# Editing a minibinder against an Acinetobacter KTSC protein

The target was a KTSC domain-containing protein from Acinetobacter. The binding site lay along the edge of a beta strand, with helices and loops nearby.

Target sequence: MEKIMSLIDEMIENPNNIIMVGYLDESEDHPSRLDVGFDNGFEYQIEGVPRELYEKLEKSRQRSTFFTTEIYYQYKDKIKIIKPE

Starting minibinder, 92 residues: HKSAKYRASWVLPEAGLSDKEIAEKIKSIAEGASKTIEDFGFTSITAEELEAMLRRVYKAKFRSYAKTKGGVNVRVELDKDNFTLDLELDLN

This is the structural model for those sequences.
């Protein structure tokens, strides 16, 4: 929980800190998953995000702003944080 | 027929990178993509092979390049400011 808030604080202060977005399509064996990579090596993985939100995020001119306003607050209780190795 | 379909993109900095810095970025992307493939249980396409694919598209000989090996279908491309990778993994 605290690490999620720290990463959001960084997005507000650095609106271009998303360097990677990835998407696993939903299938009968697993939910969809959105992956978001940050310039500090951390990654969010979020199940159940619709593909159309991924597509808009991928094409956004300011990915950090789009993610914060359109995805984070709606899905924040589903975010899995992946630490850099 | 079961498959996993994964798409990812990485932002390239617009300007100011040396050839060495670009090569290190390509290597880092290839290592991340290789880990995704390994997380699904496949070892047939290595980070070194992905690096070679990304380097090939970066040098602009091909707009995109694809490879199929051991149940892994990988397509890489460079479009404007992003490397893009499409994976299809045969889970059968």
């Amino acid at each position: 929980m605290e690490k999620i808030m720290s990463l959001i604080d960084e997005m507000i202060e650095n609106p271009n800190n998303i360097i990677m977005v990835g998407y696993l399509d939903e299938s009968e064996d697993h939910p969809s998953r959105l992956d978001v990579g940050f310039d500090n090596g951390f990654e969010y993985q979020i199940e159940g995000v619709p593909r159309e939100l991924y597509e808009k995020l991928e094409k956004s001119r300011q990915r950090s702003t789009f993610f914060t306003t359109e995805i984070y607050y709606q899905y924040k209780d589903k975010i899995k944080i992946i630490k850099p190795e | 027929h079961k498959s996993a379909k994964y798409r990812a993109s990485w932002v390239l900095p617009e300007a100011g990178l040396s050839d060495k810095e670009i090569a290190e970025k390509i290597k880092s992307i290839a290592e991340g993509a290789s880990k995704t493939i390994e997380d699904f249980g496949f070892t047939s396409i290595t980070a070194e092979e992905l690096e070679a694919m990304l380097r090939r598209v970066y040098k602009a000989k091909f707009r995109s390049y694809a490879k199929t090996k051991g149940g892994v279908n990988v397509r890489v491309e460079l479009d404007k400011d992003n490397f893009t990778l499409d994976l299809e993994l045969d889970l059968n």

All structures and binding effects here are model predictions, and experiments might tell a different story.

At the start, the binder's first strand paired through backbone hydrogen bonds with target Ile19, Val21, Tyr23 and Asp25. Binder Tyr6 lay across target residues 22 to 24 and hydrogen-bonded to Asp35, while binder Trp10 and Phe40 rested against target Met20 and Leu24, respectively. Each design was made from and compared with the current lead, initially this starting binder.

## Design 1: A8G, K35N, N82W

Together, A8G, K35N and N82W were predicted to impair binding severely. Binder Lys35 had formed a salt bridge with target Glu85, and binder Asn82 a hydrogen bond with target Arg63. Glycine may also have loosened the pairing strand, but no reliable pose emerged to show what changed.

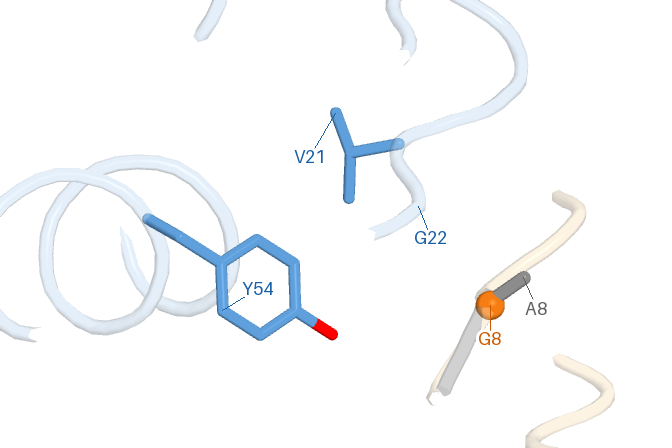
A8G with target Val21, Gly22 and Tyr54; close-ups show the old side chain in gray, the new in orange and target residues in blue. Only one of the repeated predictions is pictured each time, with dashes for its possible hydrogen bonds; the description keeps to bonds found in a majority of the models.

## Design 2: A8I, V11K, K25I

The combination of A8I, V11K and K25I was predicted to impair binding greatly. Binder position 11 lost its backbone bond and packing with target Ile19, and its new lysine sat near target Arg63. Repulsion between these positive charges plausibly contributed.

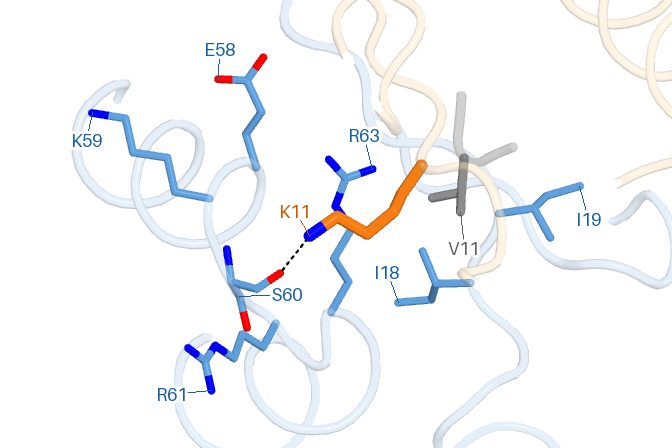
V11K with target Ile19, Glu58 and Arg63.

## Design 3: A4G, K35R

A4G with K35R was predicted to improve binding, and this design became the current lead. Binder Arg7 gained a salt bridge to target Asp25, but left target Tyr54 and approached the like-charged Arg51. Salt bridges to target Glu85 and Asp29 disappeared, so the contacts did not readily explain the gain.

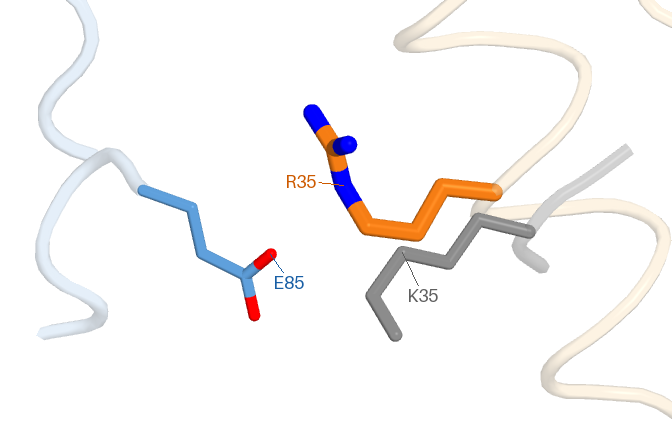
K35R with target Glu85.

## Design 4: T68E, L87M

Introducing T68E and L87M was predicted to impair binding sharply. Neither binder position had held a steady contact with the target, yet the variant could not be placed with confidence. An effect on the binder's own fold was possible, though the contacts offered no explanation.

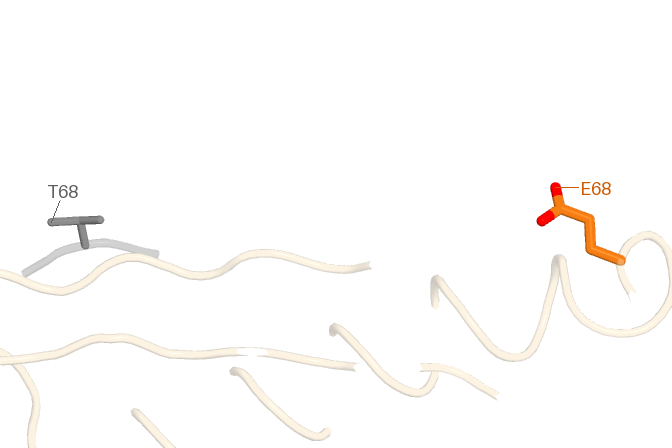
T68E laid onto the current lead's pose, with no target residue close enough to draw.

## Design 5: G4N, S9V, W10Y

With G4N, S9V and W10Y, predicted binding was essentially unchanged, and the current lead stayed. Binder Val9 kept the backbone bond to target Val21, and binder Tyr10 still covered target Met20. A smaller aromatic ring apparently served there, at least in this combination.

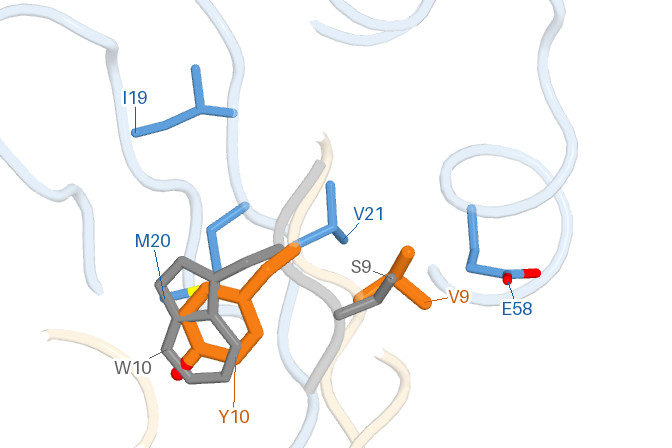
S9V and W10Y with target Ile19, Met20, Val21 and Glu58.

## Design 6: Y6W, R7N

Y6W and R7N were predicted to impair binding substantially. Binder Trp6 still hydrogen-bonded to target Asp35 but no longer packed against it or Gly22, suggesting that the larger ring fitted less closely. Binder Asn7 kept its backbone bond but, being neutral, lost the salt bridge to target Asp25.

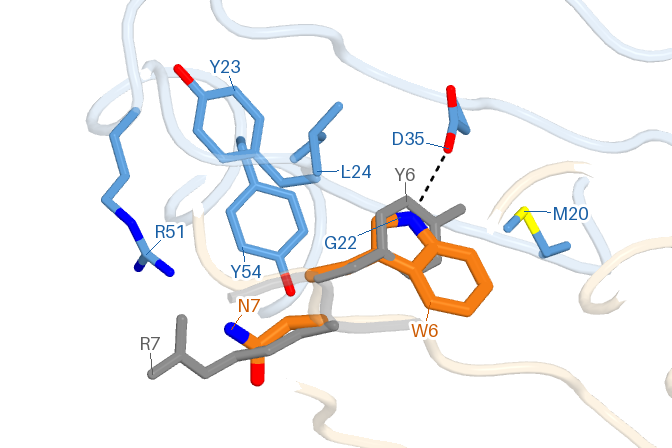
Y6W and R7N with target Gly22, Tyr23, Leu24 and Asp35.

## Design 7: Y6N, W10Y

Pairing Y6N with W10Y was predicted to impair binding severely, leaving no dependable pose. Since W10Y had been tolerated in design 5, suspicion fell on Y6N. Asparagine can form hydrogen bonds, but lacks the broad ring that had covered target Gly22.

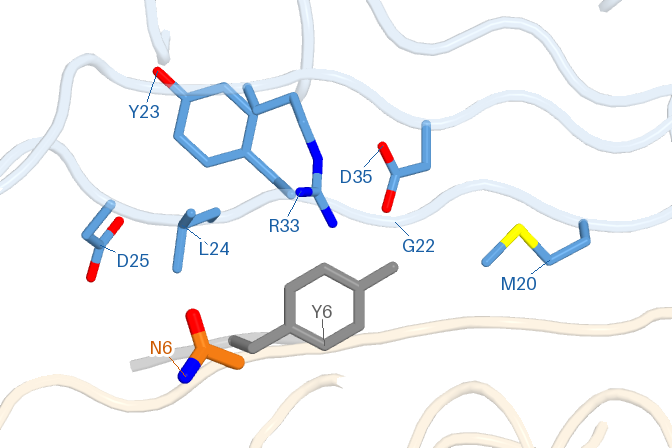
Y6N laid onto the current lead's pose, with target Gly22, Leu24 and Asp35.

## Design 8: R7I, V11W

R7I and V11W were predicted to impair binding greatly. Binder Trp11 spread across target Ile19, Met20, Val21, Glu58 and Arg63, while position 7 traded its salt bridge for packing against target Tyr54. The pose shifted, and binder Tyr6 lost its packing against target Asp35. The new contacts may have come at the expense of overall fit.

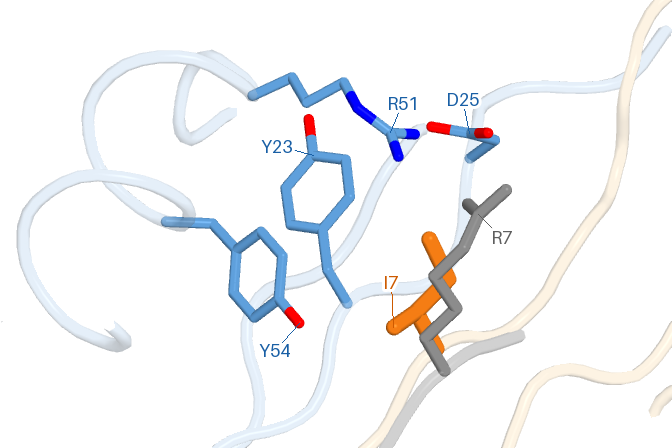
R7I with target Tyr23, Asp25, Arg51 and Tyr54.

## Design 9: Y6D, W10L

A large loss of binding was predicted for Y6D with W10L, and the binder's placement was uncertain. Both aromatic rings were gone. In the earlier pose, binder Asp6 would also have brought a negative charge toward target Asp35, a likely source of repulsion.

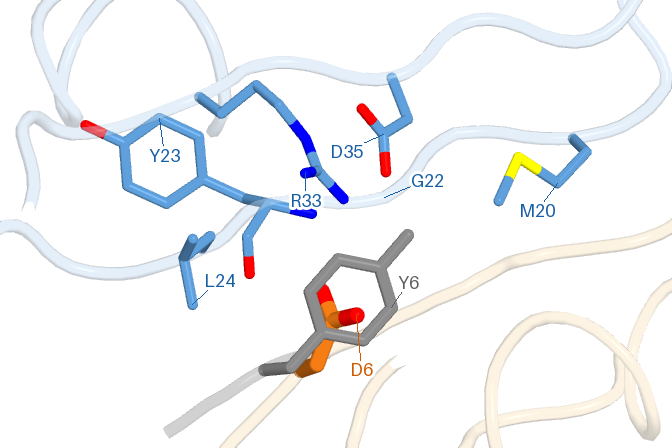
Y6D laid onto the current lead's pose, with target Gly22, Arg33 and Asp35.

## Design 10: Y6V, R7L, V11I

Combined, Y6V, R7L and V11I were predicted to impair binding heavily. The binder took a different pose, in which none of the edited residues steadily touched the target. The backbone bonds to target Tyr23 and Ile19 were lost, suggesting that hydrophobic side chains alone could not hold the strand in place.

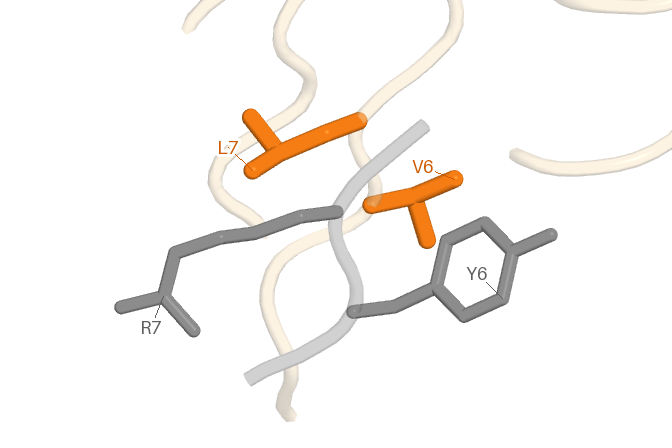
Y6V and R7L, with the old binder laid onto the new pose and no target residue close enough to draw.

## Design 11: A8K, S9W, W10I

The edits A8K, S9W and W10I were predicted to impair binding sharply. Binder Lys8 pressed against target Met20 and Gly22, and binder Trp9 against target Val21, Glu58 and Arg63. Binder Ile10 still reached target Met20, but the pose shifted, perhaps to accommodate its bulkier neighbors.

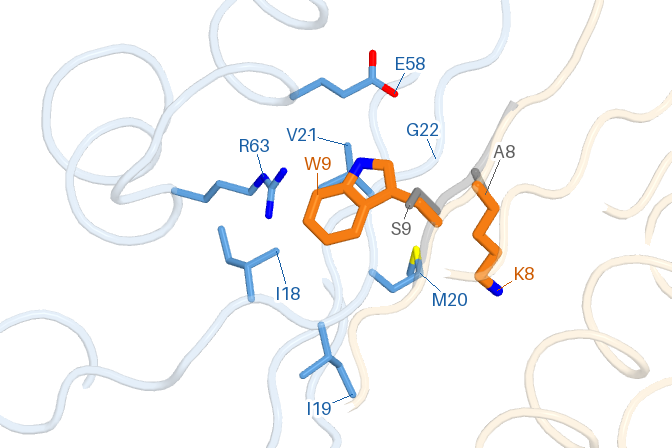
S9W and A8K with target Met20, Val21, Gly22, Glu58 and Arg63.

## Design 12: W10F, Y65K

W10F and Y65K left predicted binding about the same and were not kept. Binder Phe10 preserved the contact with target Met20, consistent with the way aromatic rings pack well against methionine. Binder position 65 made no lasting target contact before or after.

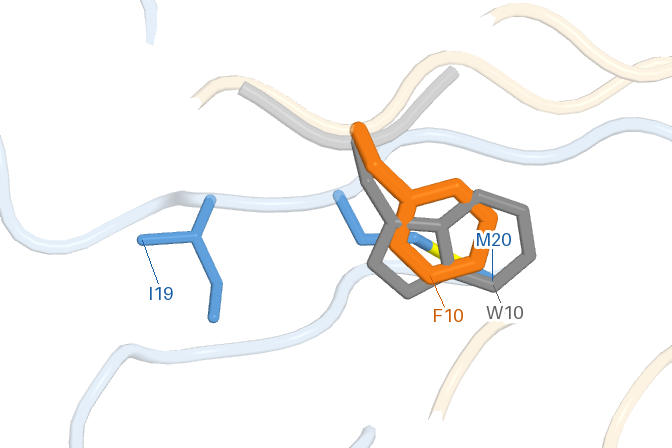
W10F with target Ile19 and Met20.

## Design 13: Y6M, W10I, V11I

Y6M, W10I and V11I together were predicted to impair binding severely, and no trustworthy pose remained. Methionine offers neither the flat ring nor the hydroxyl of binder Tyr6. That loss may have mattered, although the isoleucine edits could have shared the blame.

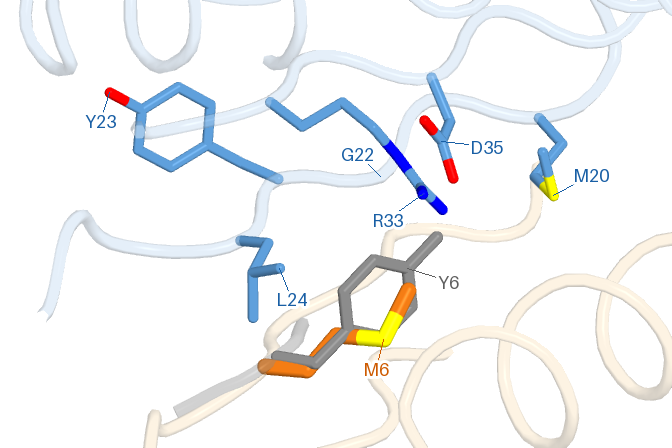
Y6M with target Gly22, Tyr23, Leu24 and Asp35.

## Design 14: H1Y, R7I, F40D

Predicted binding fell steeply with H1Y, R7I and F40D, and the complex could not be modelled confidently. Binder Ile7 could not form the salt bridge to target Asp25, and binder Asp40 put a charge where a ring had met the hydrophobic target Leu24. Either could have contributed.

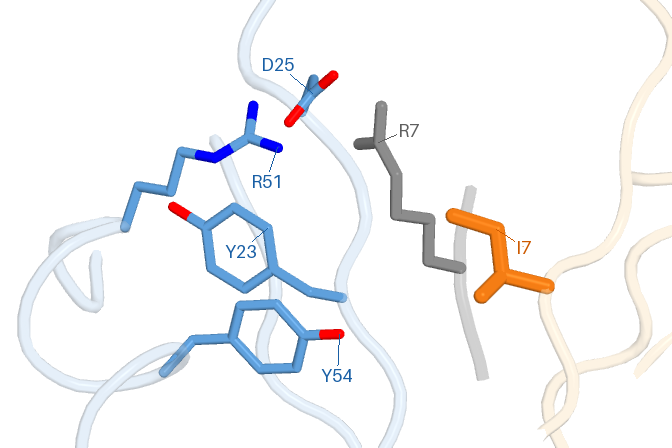
R7I laid onto the current lead's pose, with target Tyr23, Asp25 and Tyr54.

## Design 15: W10F, A60E

W10F with A60E was predicted to impair binding greatly. The pose shifted, though binder Phe10 still met target Met20. Design 12 had tolerated W10F, which pointed toward A60E, but that binder loop position had no stable target contact to explain the loss.

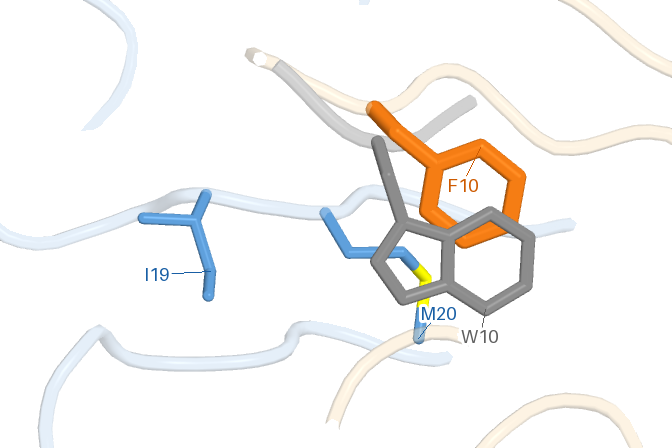
W10F with target Ile19 and Met20.

## Design 16: G4I, V11Y, G32K

Together, G4I, V11Y and G32K were predicted to improve binding, making this the current lead. Binder Tyr11 kept the backbone bond to target Ile19, nestled against Ile19, Met20, Val21 and Arg63, and hydrogen-bonded to the backbone of target Glu58. Tryptophan in design 8 had packed similarly without that last bond, so tyrosine's hydroxyl may have helped.

Binder Lys32 formed a salt bridge with target Glu43, while binder Ile4 only grazed target Leu24. Binder Lys2 regained its bridge to target Asp29, and binder Arg7 lost its own to target Asp25. No single edit could be credited.

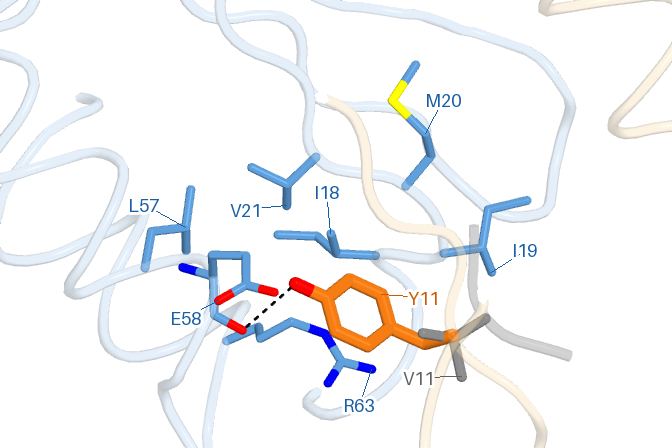
V11Y with target Ile19, Met20, Val21, Glu58 and Arg63.

## What this target wants

Design 16 was the best overall, with a confidently modelled interface and far better predicted binding than the start. Its net edits were A4I, V11Y, G32K and K35R.

Final sequence: HKSIKYRASWYLPEAGLSDKEIAEKIKSIAEKASRTIEDFGFTSITAEELEAMLRRVYKAKFRSYAKTKGGVNVRVELDKDNFTLDLELDLN

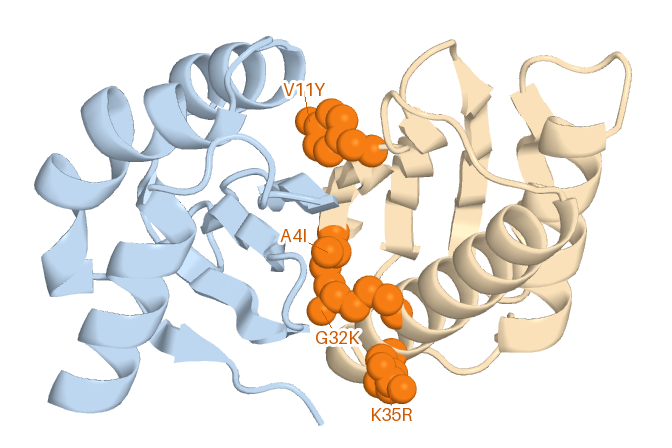
The final complex, with the target in pale blue, the binder in pale orange and side chains that differ from the start as orange spheres.

The predictions favored a binder strand paired to the target's backbone through positions 5, 7, 9 and 11. Along it, they favored Tyr6 over target Gly22 and Asp35, an aromatic ring at position 10 against target Met20, and Tyr11 reaching toward target Glu58. The best design also kept Arg7 against target Tyr54, and its helix supplied hydrophobic Phe40 for target Leu24 and positive Lys32 for target Glu43.

The predictions disfavored every design that replaced binder Tyr6 or Arg7, as well as those with bulk or glycine at position 8, tryptophan at 9, lysine at 11 or aspartate at 40. These edits always came with others, so each warning is an inference. Even edits away from the interface could sharply reduce predicted binding.